The target was the transcriptional regulator MraZ from Candidatus Glassbacteria.

Target sequence: MKHWGRVTNSLDSKGRVSLPPRFRVAGVESYVLNRGLDGCLYLYTPEQYEKTLETLHNLPGNKKNLRFFMREWTKHTTDVVPDKQNRILISKELLELAGLKKEVIFQGANERVEIWDPERQEQYTRRFHEEQALTFEDIAEIFD

Starting minibinder sequence: MSKEERKELKEKRAEQALKYFEEIEQDEDTRKFFVARIAFIFGDDDETIDFLKENGLDYLIDYLNQ

This is the structural model for those sequences.
């Protein structure tokens, strides 16, 4: 499933935020929430996450550095299950890593959703606007 | 993609990671993630070490042995 669009919601006092309807996937009860590469979070369906991990595991190149990266990148990964009000709970660790305060931007990024602090996204867009979020397929191109 | 284009792409990606690293609080977890990301981008410890030294980040080199 491909995601696009930009929706702003607010965190509640417990660190929950409504998952926008456009990013809810039929038949998916649990999502994967992970540290993003550029100061955001990545939200995946389980199928999207498994495909990403498979892509990484199949990359050619230095296996030591891949294992080191995989360990550090996935260290804070959590499963999130939307509640009856379609809210997901973001762990304290992931809130801190992404600098999330009150307003939260959900940005469709093709085969994942990105979760941004508005100020960080603005800075990222100004500095890197020809760059989408770095993908692991982009990294594979570097090693060819 | 030519060898030069790959090198430029690696350097561009590493610079993006550095800009993020410079903008956040640099605790132990953040330092490890940064070095892991740089090492992954370059795929070569000598290139990673060179990048770290060129940017005044010599103190991070030991994380490559994690």
């Amino acid at each position: 499933m491909k995601h696009w669009g930009r929706v702003t919601n607010s965190l509640d006092s417990k660190g929950r935020v409504s998952l926008p309807p456009r990013f809810r996937v039929a038949g998916v009860e649990s999502y994967v929430l992970n540290r993003g590469l550029d100061g955001c979070l990545y939200l995946y369906t389980p199928e999207q996450y498994e495909k990403t991990l498979e892509t990484l595991h199949n990359l050619p190149g230095n296996k030591k550095n891949l294992r080191f990266f995989m360990r550090e990148w996935t260290k804070h990964t959590t499963d999130v299950v939307p509640d009856k009000q379609n809210r997901i709970l973001i762990s304290k660790e992931l809130l801190e890593l992404a600098g999330l305060k009150k307003e939260v931007i959900f940005q469709g990024a093709n085969e994942r959703v990105e979760i941004w602090d508005p100020e960080r996204q603005e800075q990222y867009t100004r500095r890197f606007h020809e760059e989408q979020a770095l993908t692991f397929e982009d990294i594979a191109e570097i090693f060819d | 993609m030519s060898k030069e284009e790959r090198k430029e792409l690696k350097e561009k990606r590493a610079e993006q990671a550095l800009k993020y690293f410079e903008e956040i609080e640099q605790d132990e977890d953040t330092r490890k993630f940064f070095v892991a990301r740089i090492a992954f981008i370059f795929g070569d410890d000598d290139e990673t070490i060179d990048f770290l030294k060129e940017n005044g980040l010599d103190y991070l080199i030991d994380y490559l042995n994690q």

All structures and binding effects below came from computation, not experiment.

## Round 1: M1P/F33L

The M1P/F33L pair was predicted to be detrimental to binding. In binder helix 2, F33 had rested against target R35, L37, E72 and W73; leucine reached F69 but lost L37, and binder D29 lost its salt bridge to target R35. The N-terminal substitution removed only a marginal contact with target E141, so position 33 was the likelier cause. The starting design remained the parent, the best design so far.

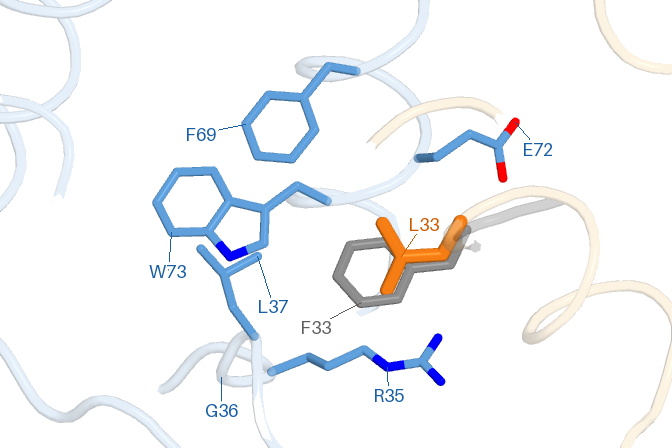
F33L near target R35, L37, F69, E72 and W73, with the old side chain gray, the new one orange and target residues blue. Throughout, dashed lines are the polar contacts of just the one model drawn; the text goes by what most predictions agree on, which may be fewer bonds.

## Round 2: Q16N/E23Q

In simulations, the Q16N/E23Q variant was predicted to bind about as favorably as the parent, which was retained. In binder helix 1, N16 settled against target F128, which glutamine had only grazed. Q23 replaced a salt bridge to target R127 with a hydrogen bond, suggesting that a negative charge there was dispensable.

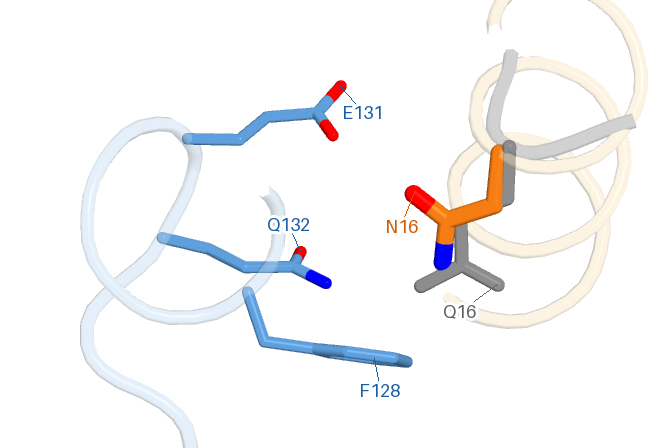
Q16N near target F128, E131 and Q132.

## Round 3: L64G

The L64G variant was predicted to be a much weaker binder than the parent and was dropped. L64, in binder helix 4, had made a backbone hydrogen bond to target K64. With glycine, the complex could not be modelled reliably. Glycine's flexibility and lack of a side chain may have destabilized the helix.

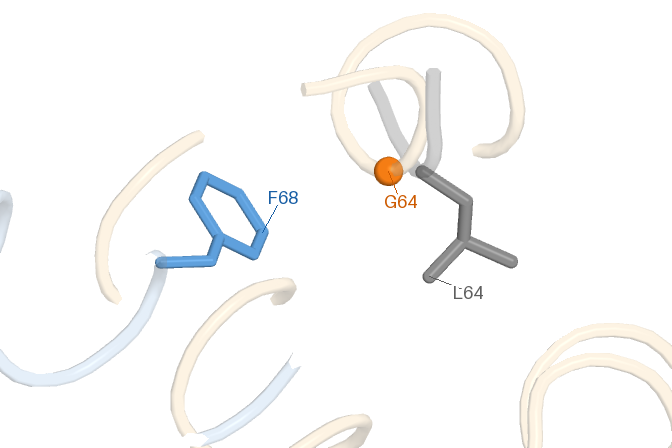
L64G near target F68.

## Round 4: K19P/D29E

With K19P/D29E, the modelled grip on the target loosened, and the pair was discarded. D29, in binder helix 2, had formed salt bridges with target R35 and K75; the longer glutamate kept only the hydrogen bond to H76. P19 lay against target R127, which lysine had hardly reached, but proline tends to disrupt helices and may have strained helix 1. Either substitution could have been responsible.

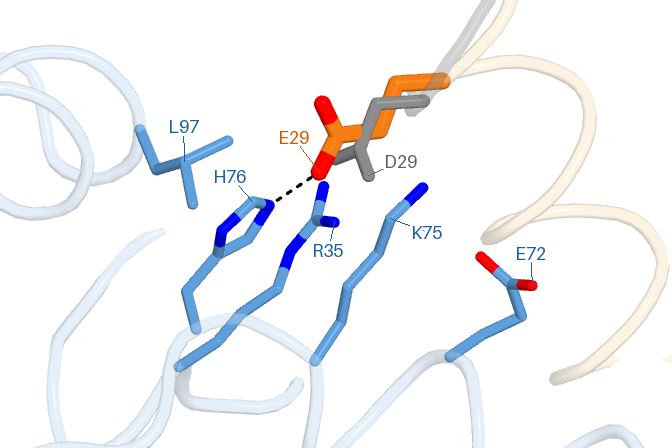
D29E near target R35, E72, K75 and H76.

## Round 5: R6I/Y20E

The R6I/Y20E variant's affinity was estimated to be lower than the parent's, so neither helix 1 substitution was kept. I6 touched target I142 but gave up arginine's hydrogen bond to the D144 backbone. Binder Y20 had lain against target D38 and G39. Glutamate hydrogen-bonded to the G39 backbone but brought a negative charge beside D38, a plausible source of repulsion.

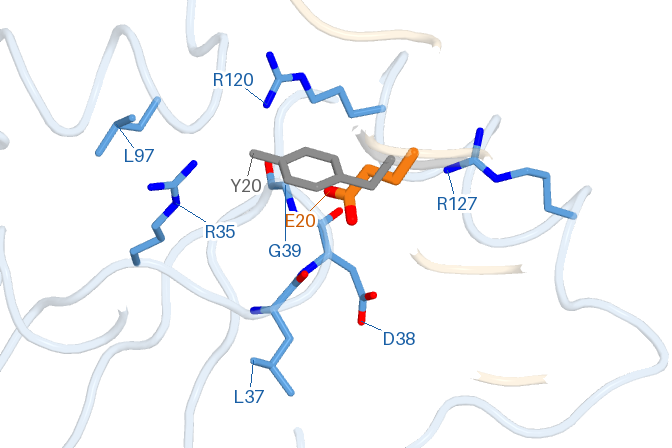
Y20E near target D38, G39, R120 and R127.

## Round 6: K12L/Y20Q

The K12L/Y20Q pair was computed to be detrimental and was not adopted. In binder helix 1, L12 lost lysine's faint contact with target E131, while Q20 stayed against D38 but lost G39. Glutamine avoided a charge clash yet added no hydrogen bond to offset the missing ring.

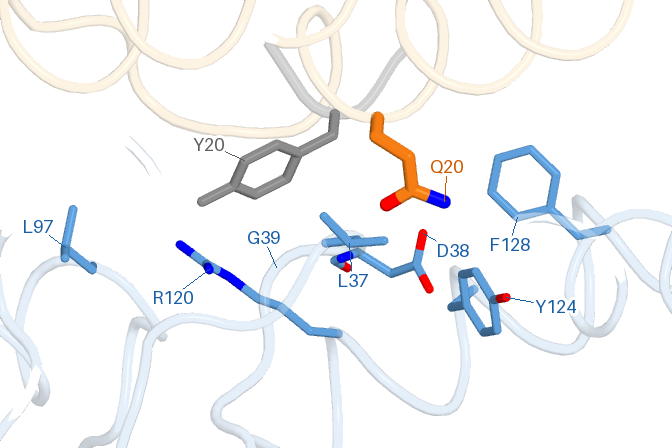
Y20Q near target L37, D38 and G39.

## Round 7: Y20S

In simulations, the Y20S variant was predicted to bind more favorably than the parent, and it replaced that design. Serine gave up the contact with target G39 but hydrogen-bonded to D38 and R127. Binder I24 also reached target R120, while binder Q66 left target F68. A small hydroxyl side chain probably suited this polar site and let helix 1 sit closer.

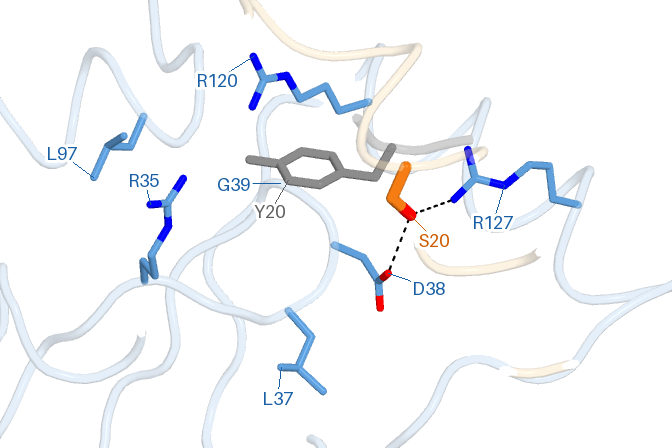
Y20S near target D38, G39, R120 and R127.

## Round 8: E23Y/K32R

Relative to the Y20S parent, the E23Y/K32R variant was predicted to be the stronger binder, and it became the new parent. Binder E23 had been salt-bridged to target R127. Tyrosine spread across D38, R120, Q123, Y124 and R127 and hydrogen-bonded to the D38 backbone, while binder I24 gained contact with target G39. In helix 2, R32 behaved like lysine, lying against target E72 and near the positive K75. The contacts pointed to tyrosine's broad ring and hydroxyl, although neither substitution was tested alone.

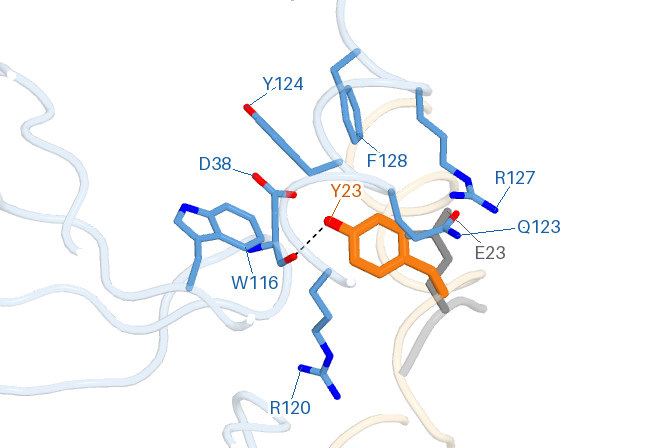
E23Y near target D38, R120, Q123, Y124 and R127.

## Round 9: Q66M

With Q66M, the modelled grip neither tightened nor loosened appreciably, and the parent stood. Both side chains at the binder's C terminus merely brushed target R71, leaving the added hydrophobicity little to act on.

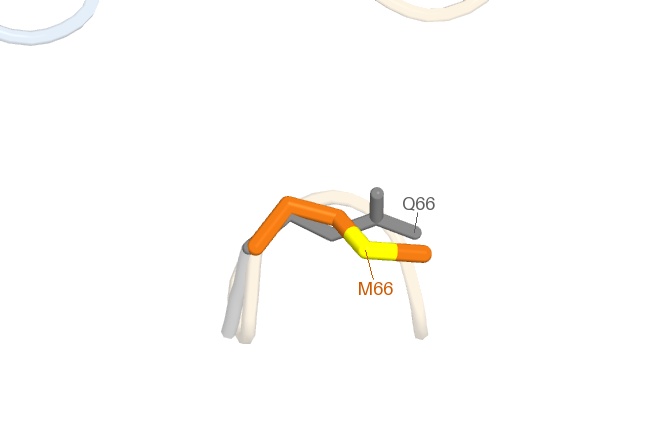
Q66M, with no target residue close enough to be drawn.

## Round 10: Y23V/D29K

The Y23V/D29K variant's estimated affinity fell below the parent's, and it was rejected. Of tyrosine's target contacts, valine kept only R127. Binder K29 formed a salt bridge with target E93 and touched L97, but abandoned R35, K75 and H76. The new pairing apparently did not compensate for the losses at the two positions.

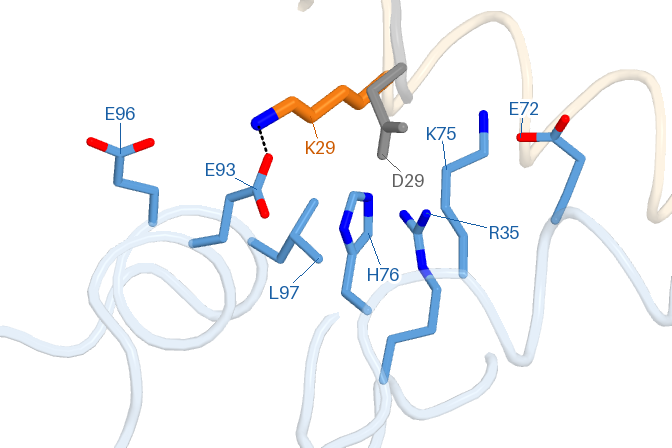
D29K near target R35, K75, H76, E93 and L97.

## Round 11: E8A

E8A was predicted to be neutral for binding and was not carried forward. Neither glutamate nor alanine at this position in binder helix 1 made lasting contact with the target.

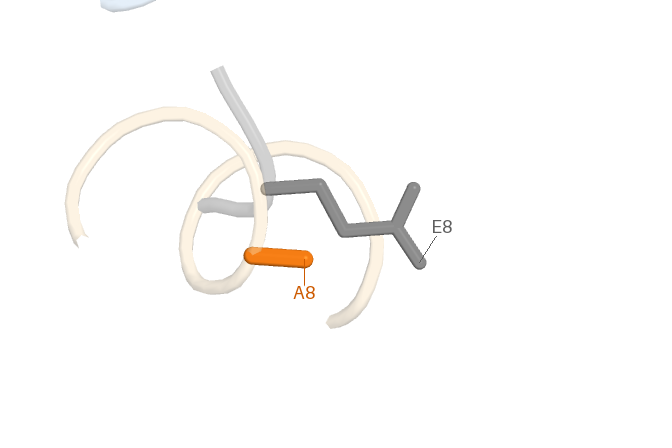
E8A, with no target residue within drawing range.

## Round 12: F33I

In simulations, the F33I variant was predicted to bind far less favorably than the parent, and it was discarded. Isoleucine kept target R35, E72 and W73 but lost L37 and F69, although binder A36 picked up the latter. Binder D29 lost its salt bridge to target R35, and binder Y23 lost target Y124 and its hydrogen bond to D38. As with leucine in round 1, a smaller aliphatic side chain seemed unable to fill the site as the aromatic ring had.

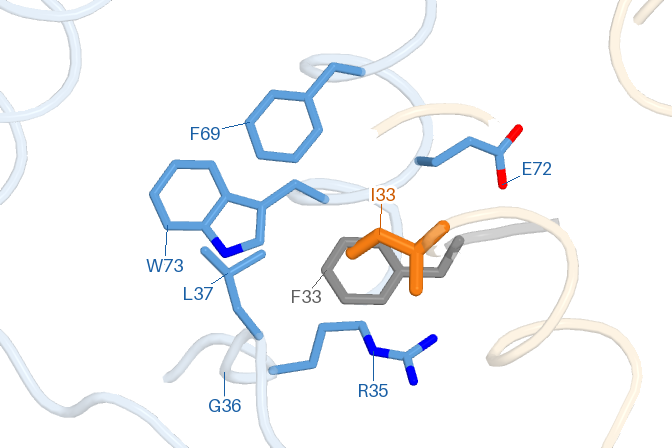
F33I near target R35, L37, F69, E72 and W73.

## Round 13: D29E/V35L

Compared with the parent, the D29E/V35L variant was predicted to be much the weaker binder, and both helix 2 substitutions were dropped. E29 kept target K75 and H76 and remained near the negative E72, but exchanged the R35 salt bridge for a backbone hydrogen bond. L35 pressed against target F68, which valine had scarcely met. These modest shifts did not clearly explain the size of the decline.

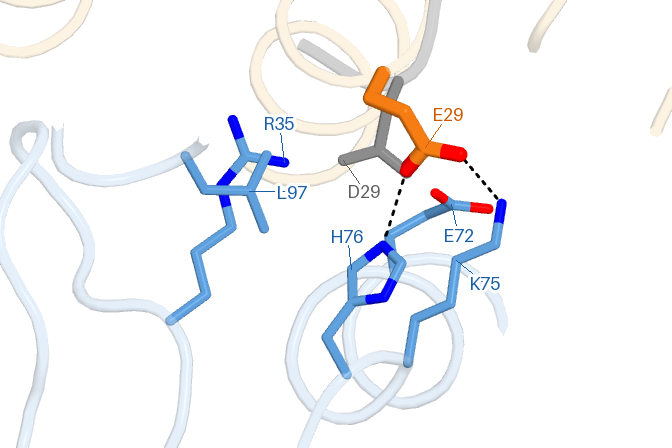
D29E near target R35, E72, K75 and H76.

## Round 14: D29E/F33I

With D29E/F33I, the modelled grip loosened sharply, and the parent was retained. Binder E29 preserved the links to target R35, K75 and H76, but I33 again lost L37 and F69. Binder K19, Y23 and I24 also lost target F128, Y124 and G39, respectively. F33I alone had caused a large decline, and glutamate did not rescue it.

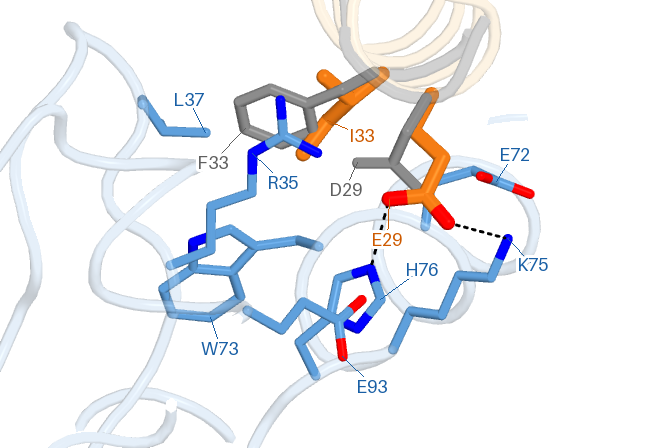
D29E/F33I near target R35, L37, E72, W73, K75 and H76.

## Round 15: Y23N/R37H

The Y23N/R37H variant's affinity was estimated to be close to that of the parent, which stayed in place. N23 replaced tyrosine's extensive contacts with a hydrogen bond to target Q123. In binder helix 2, H37 still lay against target L37 and F69 but lost arginine's salt bridge to D38 and hydrogen bond to the L37 backbone. Compensation may have come from helix 1, where R13 paired with target D38, and R6 and Q16 reached target D144 and A133.

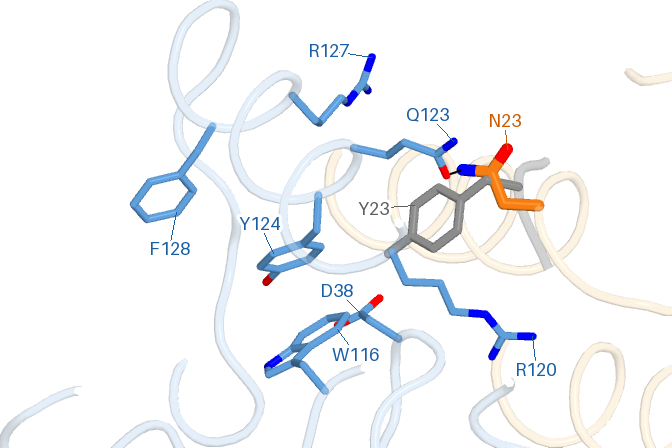
Y23N near target D38, R120, Q123, Y124 and R127.

## Round 16: S20N/A36R

The S20N/A36R pair was computed to be strongly detrimental and was rejected. Binder N20 hydrogen-bonded to target R127 instead of D38, and binder Y23 lost target R120 and its bond to the D38 backbone. In helix 2, R36 kept alanine's contacts with target F68 and E72 but placed a positive charge near R71. Crowding at either small position, or charge repulsion, could have contributed.

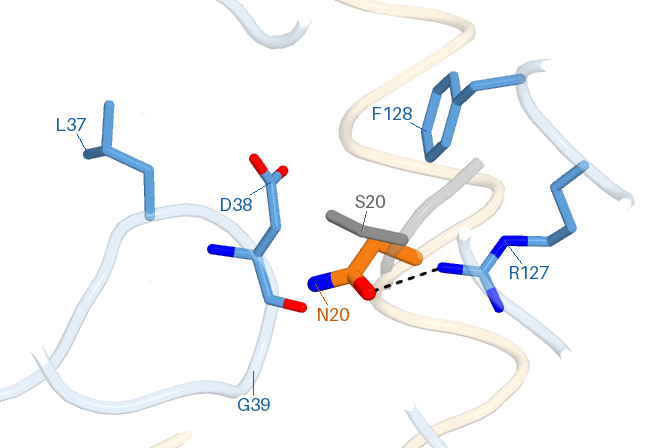
S20N near target D38, G39 and R127.

## Round 17: S20Y

In simulations, the S20Y revertant was predicted to bind less favorably than the parent, so serine was kept. Tyrosine regained target G39 but lost the hydrogen bond to D38. Binder Y23, one helical turn away, lost target R120, Y124 and its bond to the D38 backbone. Bulk at position 20 thus appeared to keep Y23 from seating fully.

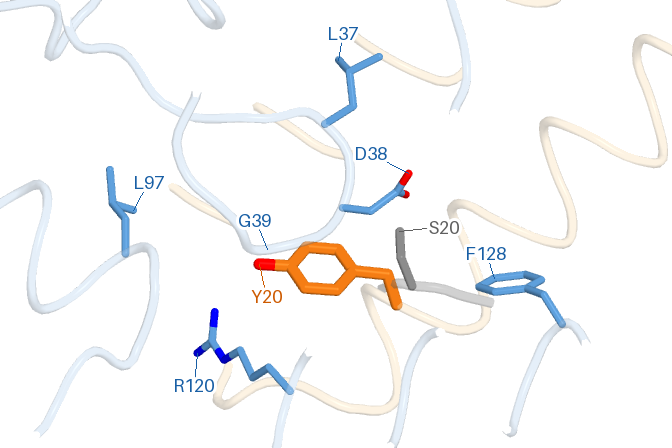
S20Y near target D38, G39 and R120.

## Round 18: Q16E

The Q16E variant was predicted to bind about as well as the parent and was not adopted. These similarly shaped side chains in binder helix 1 both rested on target F128, and the added charge found no partner.

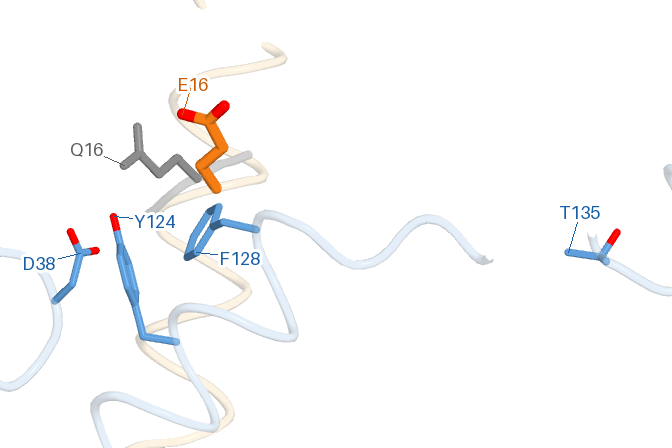
Q16E near target D38, Y124, F128 and T135.

## Round 19: D29N/R32H

With D29N/R32H, the modelled grip loosened, and the parent was kept. Binder N29 hydrogen-bonded to target R35 and H76 and touched L97 but, being uncharged, lost the salt bridges to R35 and K75. H32 only skimmed target F68 and E72, whereas arginine had lain against E72. Both losses may have mattered.

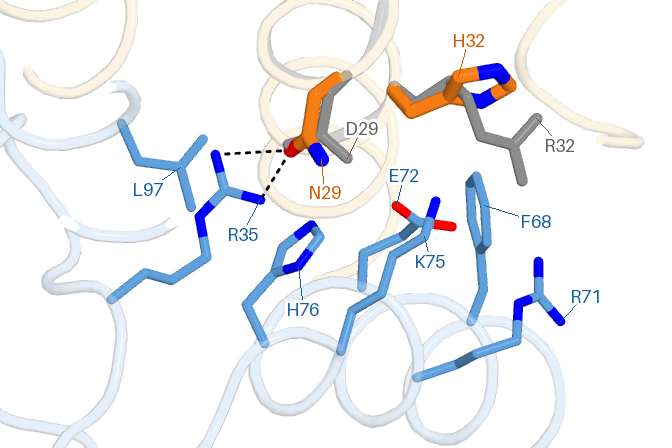
D29N/R32H near target R35, F68, E72, K75 and H76.

## Final design and target preferences

The best design was Y20S/E23Y/K32R. It was predicted to bind far better than the starting design, with a confidently modelled interface.

Final sequence: MSKEERKELKEKRAEQALKSFEYIEQDEDTRRFFVARIAFIFGDDDETIDFLKENGLDYLIDYLNQ

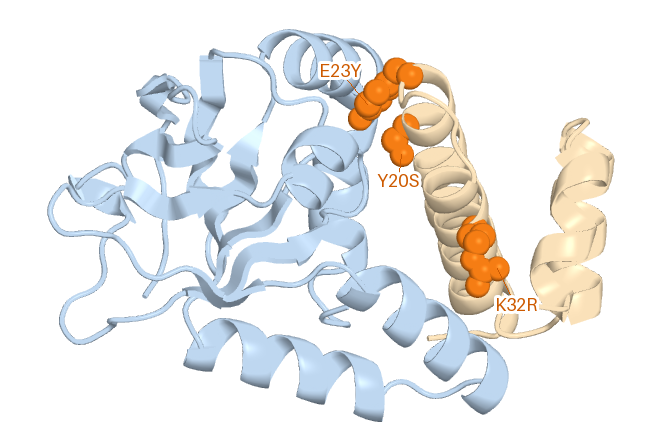
The final complex, with the target pale blue, the binder pale orange and the Y20S, E23Y and K32R side chains as orange spheres.

In binder helix 1, the predictions favored a small hydrogen-bonding residue at position 20, facing target D38, together with tyrosine at 23, covering target R120, Q123, Y124 and R127. Tyrosine was not the only option, since Y23N/R37H performed similarly.

In helix 2, they favored phenylalanine at 33, against target L37, F69 and W73, and aspartate at 29, paired with target R35 and K75. Every variant that replaced D29 fared worse, although each carried a second substitution. The design also kept a small A36 against target F68 and E72, and arginine at 32 and 37 beside target E72 and D38. Binder F40, in the hydrophobic patch of target L56, L59, L66 and F69, and binder D45, salt-bridged to target K64, contributed to the modelled interface but were never varied.

Binder positions 8, 16 and 66 tolerated the substitutions tried. The predictions argued against larger residues at 20, aliphatic replacements at 33 and glycine at 64 and, less certainly because they came in pairs, against proline at 19, leucine at 35 and arginine at 36.